Side-chain swaps in a nanobody designed against a YCII-related protein

The target is a YCII-related domain-containing protein from Mucilaginibacter.

Target sequence: MTKYIILVREPDGRADRPTEEQQSTHRANWNKWFEKHGPTGNFLGGSALSLNGKIIKGPDAEVIDGIHKVGAEIVGGYLLIQAENMDKAVEMAREIPVFEVDGYLEVRELQVTG

Starting nanobody, numbered sequentially along the chain: QVQLQESGGGLVQPGGSLRLSCAASGRTYKFLIDGWFRQAPGKGREFVASIRYSDGSTDYTDSVKGRFTISRDNAKNTMYLQMNNLKPEDTATYYCARGWAFFSRRLDKDANHWGQGTQVTVSS

This is the structural model for those sequences.
Amino acid sequence: MTKYIILVREPDGRADRPTEEQQSTHRANWNKWFEKHGPTGNFLGGSALSLNGKIIKGPDAEVIDGIHKVGAEIVGGYLLIQAENMDKAVEMAREIPVFEVDGYLEVRELQVTG
Amino acid sequence: QVQLQESGGGLVQPGGSLRLSCAASGRTYKFLIDGWFRQAPGKGREFVASIRYSDGSTDYTDSVKGRFTISRDNAKNTMYLQMNNLKPEDTATYYCARGWAFFSRRLDKDANHWGQGTQVTVSS
């Protein structure tokens, strides 16, 4: 089994707020993913991320308030999973309901498994 | 096929205590979060308390802090809510619920599984 991180990349959301019905439907679709993959042992952990963060950069380790953005896009969450190979990891990730909120996923293999 | 069953509700005078129980069936996973919601007549369902399976961390709505204590017995797959210094405004149907500890620090109302509810009445 190889370990992968899934980075959930999505719009900030504050500029285009979804309806209550859209939010509930999105949560139900995420819950389907967790009900399917939680019991298998192949979901290893993860969390949605808040907008509360710091950036540390430069040779003096300067601390800057806020989170990294690519345009309006942020990393909204992460998941750690295990799968036999990248093709299987992608199959598992494709079921995440990111596209209904104009998001996308980045699936990366971990270099360290132990 | 998780099933949740509440017990321990009843009628109590102001200042009294009750202990609610929530027995769960099925397997448990470290990414689960269990908790209690309540609903008074004519009002929406409101978060009361939750406990994360992975580390036992707890969260409470402000109106019950210091009076209510949530806990779990892992061997019995049972969650408890100890309610002390009960007030008339605590009168409600209490529901236990289970969800995934992913979207927020506390259990939210889009939880996966719900019990049937148990009535708590605090009458002067």

All structures and binding effects described here come from computation rather than measurement.

The first mutant combines p.Phe31Gln, p.Ser57Gly, p.Gly99Leu and p.Ser104Asp. Of the nanobody residues replaced, only Phe31 in CDR1 has steady contacts, lying against target Phe43, Leu44 and Gly45. Predicted affinity is essentially unchanged, so the starting design remains the template, the best design so far. Gln31 leaves Gly45 but hydrogen-bonds to the Leu44 backbone, which may offset the lost packing.

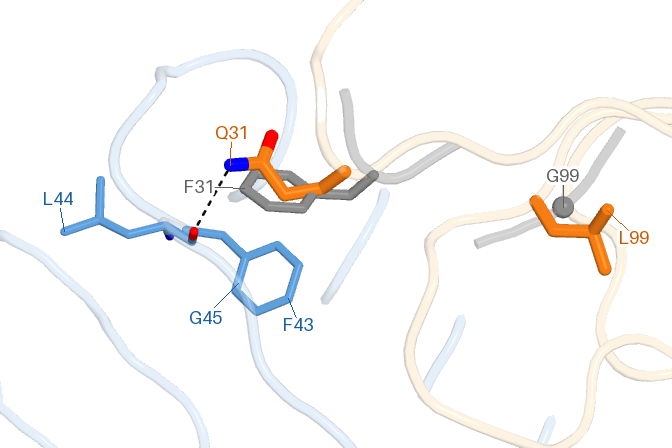
The swaps p.Phe31Gln and p.Gly99Leu, with old side chains in gray, new ones in orange, and target Phe43, Leu44 and Gly45 in blue. Throughout, dashed lines are the polar contacts of just the one model drawn; the discussion ignores those that don't recur across predictions.

The swap p.Tyr29Gly removes a CDR1 ring that rests on target Pro39. Predicted affinity falls steeply. The complex cannot be modelled reliably, but glycine probably both uncovers the proline and loosens the loop.

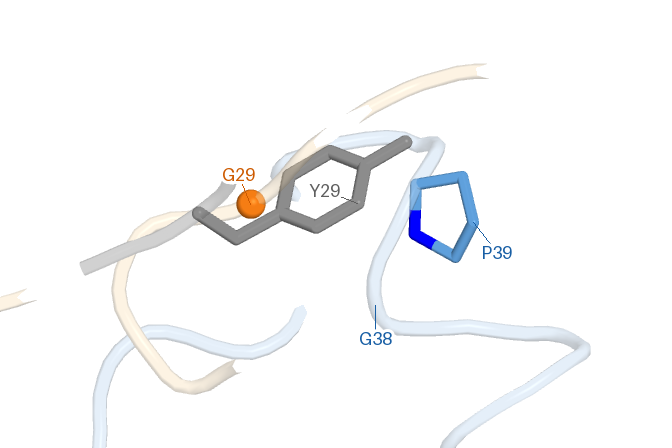
The swap p.Tyr29Gly beside target Gly38 and Pro39.

The next mutant carries p.Arg27Asn, p.Phe31Ile, p.Phe103Tyr and p.Asp110Tyr. Nanobody Arg27 grazes target Pro39, and Phe31 covers target residues 43–45. In CDR3, Phe103 meets target Arg27, Trp30 and Phe34, while Asp110 touches that arginine and makes a backbone hydrogen bond to target Asn31. Together the swaps are predicted to weaken binding greatly. No dependable structure emerges, and no single swap can be blamed.

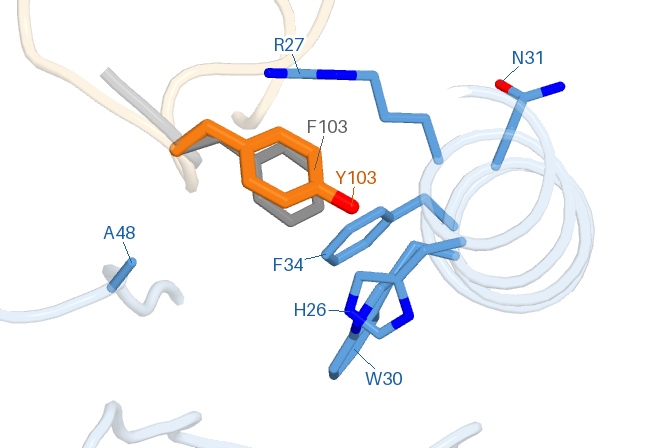
The swap p.Phe103Tyr among target residues including Arg27, Trp30 and Phe34.

Another mutant joins p.Tyr29Asn, p.Lys30Tyr and p.Phe102Asn. Tyr29 sits on target Pro39, and Lys30 brushes target Leu44. Phe102, in CDR3, nestles among target Trp30, Phe34, Gly46, Ser47, Ala48 and Leu79, its backbone hydrogen-bonded to that of Ala48. Predicted affinity falls sharply, leaving the binding geometry uncertain. Small polar amides are probably poor substitutes for rings on these largely nonpolar surfaces.

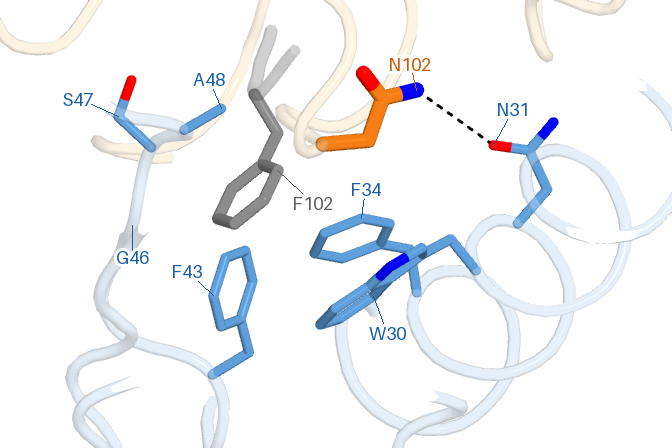
The swap p.Phe102Asn with target residues including Trp30, Phe34 and Ala48.

On its own, p.Phe102Ala removes the ring from that site between the target's helix and strands. It is predicted to weaken binding. Ala102 touches only target Phe34, and the backbone bond is lost, although nanobody Phe103 picks up target Gly46 and Ser47. The ring thus appears both to fill the site and to hold the main chain in position.

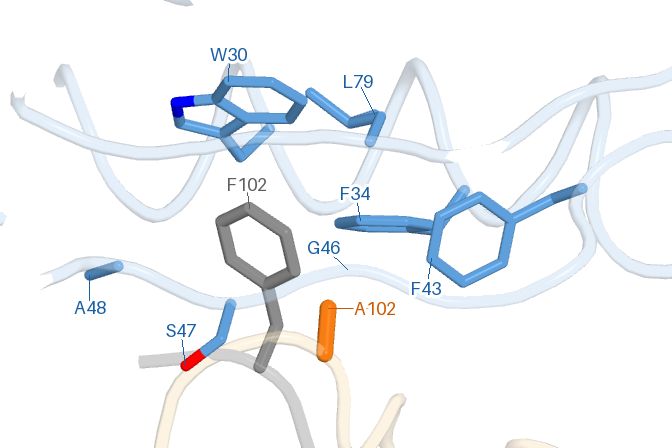
The swap p.Phe102Ala with target residues including Trp30, Phe34, Ala48 and Leu79.

With p.Asp110Gln, a longer, neutral side chain replaces the acid that contacts target Arg27 and Asn31. The result is a large fall in predicted affinity. With no trustworthy model of the complex, this mutant alone cannot separate the effect of length from that of charge.

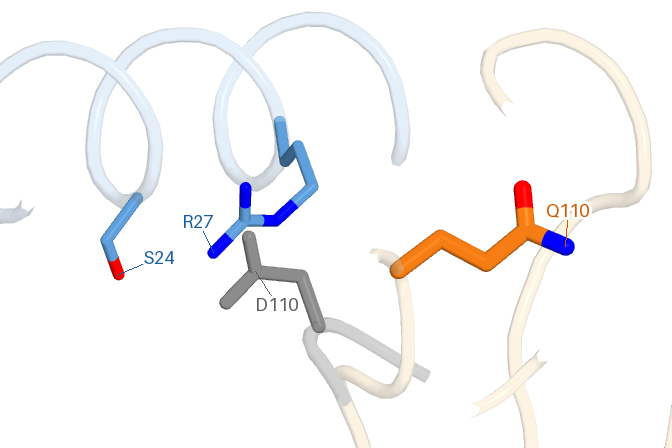
The swap p.Asp110Gln near target Ser24 and Arg27.

The swap p.Ala101Leu enlarges a CDR3 residue that only skims target Gly46. Binding is predicted to weaken severely, and the nanobody cannot be placed with confidence. So faint a contact explains little, though leucine may crowd the loop between its aromatic neighbours Trp100 and Phe102.

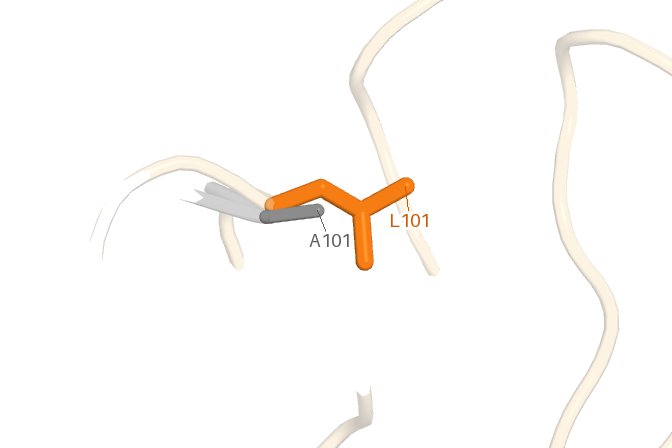
The swap p.Ala101Leu, with no target residue near enough to be drawn.

In p.Phe102Glu, an acid replaces the ring lying against target Trp30, Phe34 and Leu79. Predicted affinity falls far below that of the template. No reliable complex is obtained, but burying a charge among hydrophobic residues would plausibly cost more than simply removing the ring.

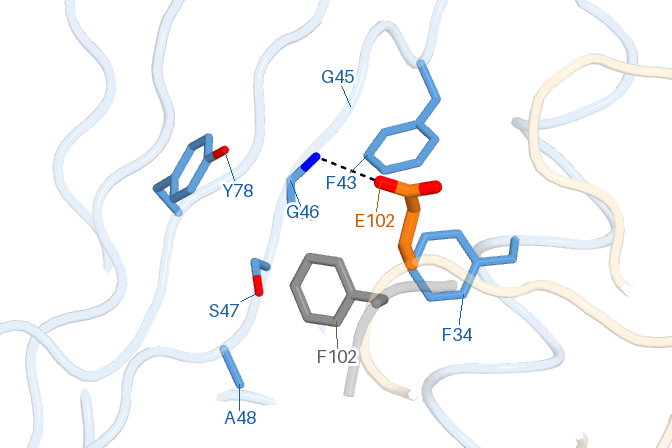
The swap p.Phe102Glu with target residues including Phe34, Ala48 and Tyr78.

The swap p.Tyr29Leu exchanges the ring on target Pro39 for a branched aliphatic group. Predicted affinity rises, and this mutant becomes the template. Leu29 rests on the same proline, so the contacts do not explain the gain. Set beside the glycine result, it suggests that this position needs nonpolar bulk, which need not be aromatic.

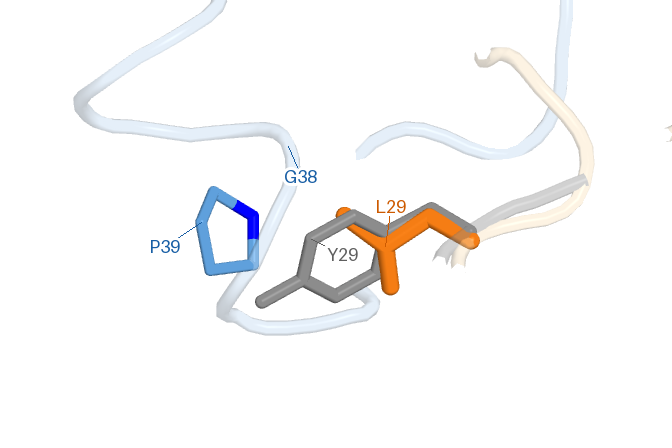
The swap p.Tyr29Leu beside target Gly38 and Pro39.

Onto this template go p.Phe31Val, p.Trp100Phe, p.Phe102Leu and p.Asp108Gly. Phe31 and Phe102 hold their original sites. Trp100 lies along target Phe34, Glu35 and Gly38 and hydrogen-bonds to Glu35, while Asp108 forms a salt bridge with target Arg27. The combination is predicted to weaken binding drastically and yields no credible bound structure. Shrinking three aromatic residues while removing a charge pair probably gives up too much of the interface.

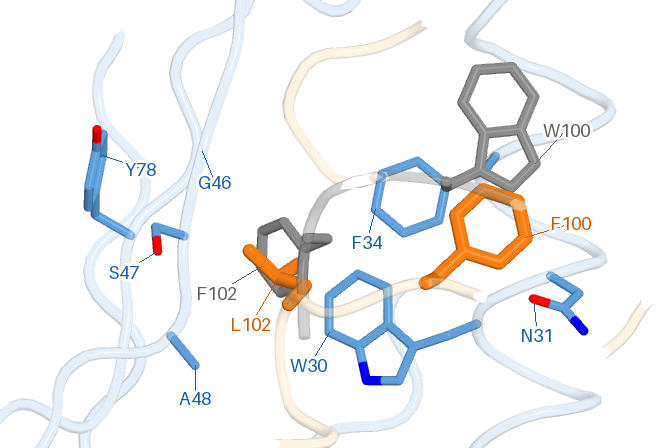
The swaps p.Phe102Leu and p.Trp100Phe with target residues including Trp30, Phe34 and Ala48.

A related mutant carries p.Arg27Leu, p.Phe31Tyr, p.Trp100Ile and p.Phe102Gln. Nanobody Arg27 has no steady partner here, whereas Phe31 covers target residues 43–45, Trp100 the helical surface around target Glu35, and Phe102 the site between helix and strands. Predicted affinity falls heavily. The new contacts cannot be established, though losing the rings at 100 and 102 is a likely cause.

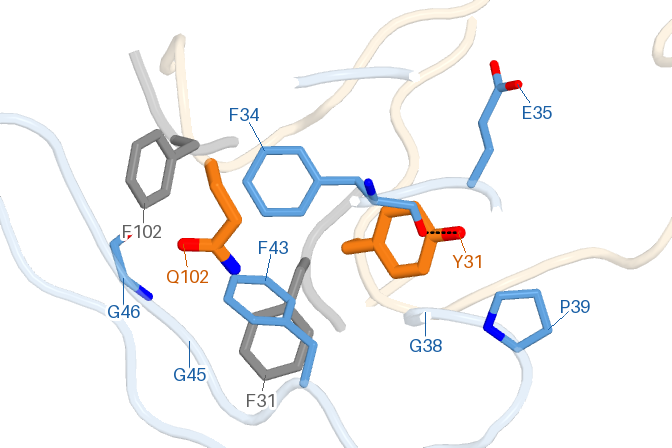
The swaps p.Phe102Gln and p.Phe31Tyr with target residues including Phe34, Phe43 and Gly46.

The swaps p.Arg27Ser, p.Phe31Ile, p.Lys109Ile and p.Asp110His come together. Nanobody Arg27 and Lys109 make no lasting contact, Phe31 lies on target residues 43–45, and Asp110 now hydrogen-bonds to target Ser24 in addition to its earlier contacts. A steep fall in predicted affinity follows, with no well-defined complex. Histidine may be too bulky at 110, like glutamine and tyrosine, but its effect is not isolated.

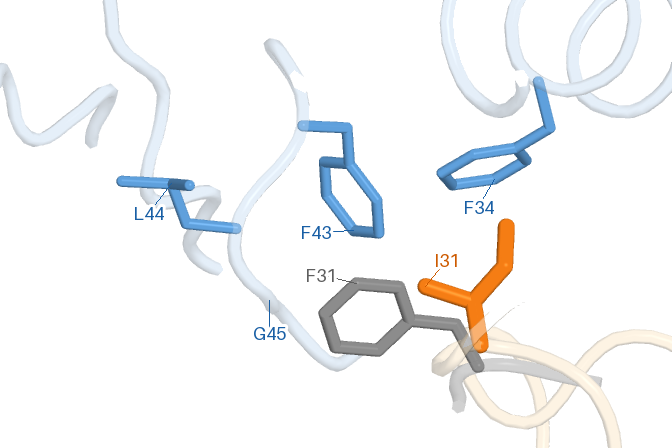
The swap p.Phe31Ile with target Phe34, Phe43, Leu44 and Gly45.

The next mutant combines p.Leu29Tyr, p.Lys30Phe, p.Phe31Leu and p.Trp100Leu. On the target, the outgoing residues respectively touch Pro39, graze Leu44, cover residues 43–45, and lie along Phe34, Glu35 and Gly38. Binding is predicted to weaken greatly. Tyr29 meets target Gly38 and Pro39, Phe30 takes over residues 43–45, Leu31 touches target Phe34 and Phe43, and Leu100 touches target Asn31 and Phe34. Meanwhile Phe102 loses target Trp30 and the Ala48 backbone bond, and the Asp108 salt bridge breaks. The new packing seems to come at the price of displacing CDR3.

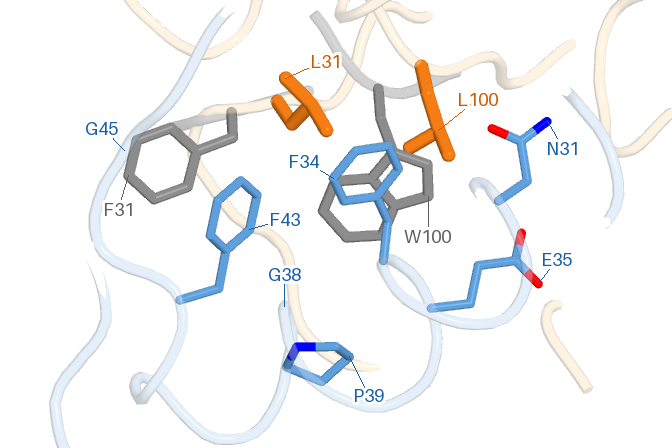
The swaps p.Trp100Leu and p.Phe31Leu with target residues including Asn31, Phe34, Glu35 and Phe43.

Another mutant joins p.Leu29Tyr, p.Phe31Gln and p.Asp110Asn. Leu29 rests on target Pro39, Phe31 on target residues 43–45, and Asp110 contacts target Ser24, Arg27 and Asn31. These swaps are predicted to strengthen binding, and all pass into the template. Tyr29 keeps the proline contact, and Gln31 hydrogen-bonds to the backbone of target Phe43 and Leu44. Asn110 retains the bonds to Ser24 and Asn31, adds one to the Ser24 backbone and touches target Ala28. The amides may suit these exposed backbone groups, though neither is tested alone. That asparagine is tolerated suggests glutamine at 110 suffers more from length than from lost charge.

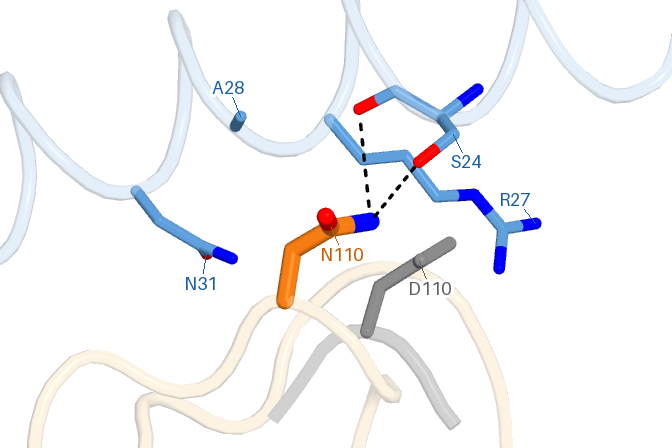
The swap p.Asp110Asn with target Ser24, Arg27, Ala28 and Asn31.

The swap p.Gln31Asn shortens by one methylene the side chain bonded to the backbone of target Phe43 and Leu44. Predicted affinity falls. The asparagine still touches Phe43 but loses those hydrogen bonds, probably because its amide no longer reaches.

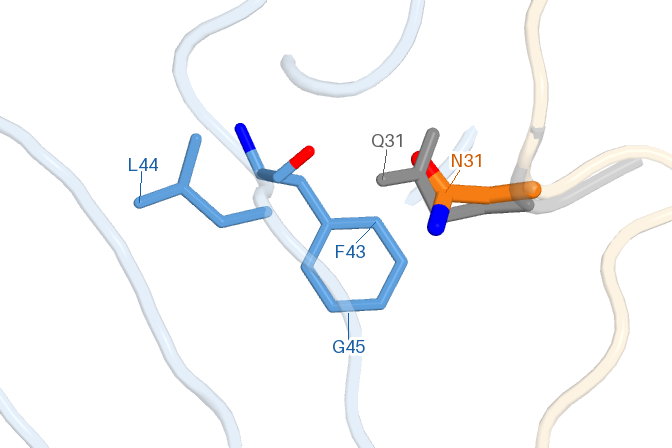
The swap p.Gln31Asn with target Phe43, Leu44 and Gly45.

The swaps p.Arg27Asp, p.Asp108Glu, p.Ala111Tyr and p.Asn112Pro are made together. Nanobody Arg27 and Ala111 only brush target Pro39 and Asn31, respectively. Asp108 pairs with target Arg27 and hydrogen-bonds to Asn31, while Asn112 touches target Asn31 and Glu35 and bonds to the Asn31 backbone. Predicted affinity rises, and the swaps are kept. Pro112 lies against Asn31, but the other new residues make no steady contact. Lys109 now hydrogen-bonds to target Gln23 and lies along target Arg27, and Phe103 reaches target Ala48, while Gln31 and Asn110 lose their bonds to target Phe43 and Ser24. The contacts give no clear explanation, although proline may stiffen CDR3 in a favorable shape.

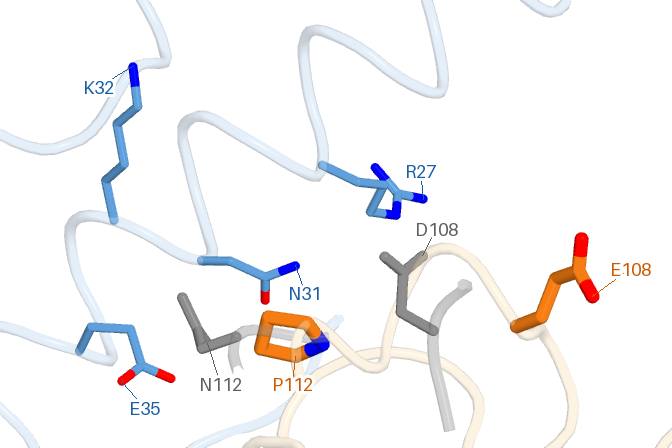
The swaps p.Asn112Pro and p.Asp108Glu with target Arg27, Asn31, Lys32 and Glu35.

This mutant is the best overall, with predicted affinity far above that of the starting nanobody. It carries p.Arg27Asp, p.Phe31Gln, p.Asp108Glu, p.Asp110Asn, p.Ala111Tyr and p.Asn112Pro, position 29 having returned to tyrosine.

Final sequence: QVQLQESGGGLVQPGGSLRLSCAASGDTYKQLIDGWFRQAPGKGREFVASIRYSDGSTDYTDSVKGRFTISRDNAKNTMYLQMNNLKPEDTATYYCARGWAFFSRRLEKNYPHWGQGTQVTVSS

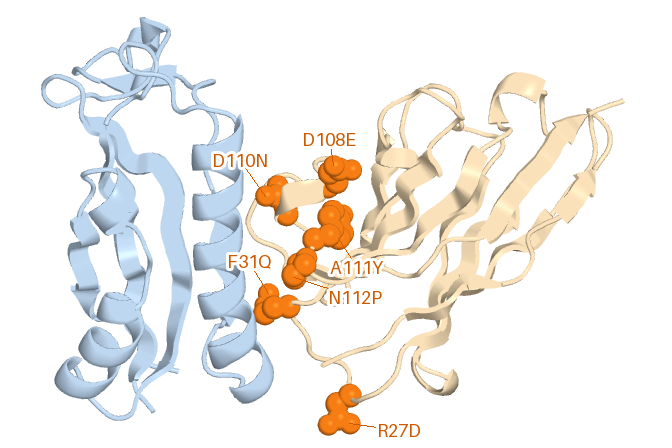
The final complex, with the target in pale blue, the nanobody in pale orange and side chains that differ from the start as orange spheres.

Against this target, the predictions favor an aromatic core in CDR3. Phe102 fills the site between helix and strands and pairs with the backbone of target Ala48, flanked by Trp100 near target Phe34 and Glu35 and by Phe103 on target Arg27 and Trp30. In CDR1 they favor leucine or tyrosine at 29 to cover target Pro39, and at 31 either phenylalanine for packing or glutamine to reach the backbone of target Leu44. Along the target helix, a short polar residue suits position 110, while Lys109, Pro112 and His113 meet target Gln23, Asn31 and Glu35, respectively. The salt bridge from 108 appears dispensable in that setting. The predictions argue against glycine at 29, asparagine at 31, a residue as large as leucine at 101, small or charged residues at 102, and longer side chains at 110.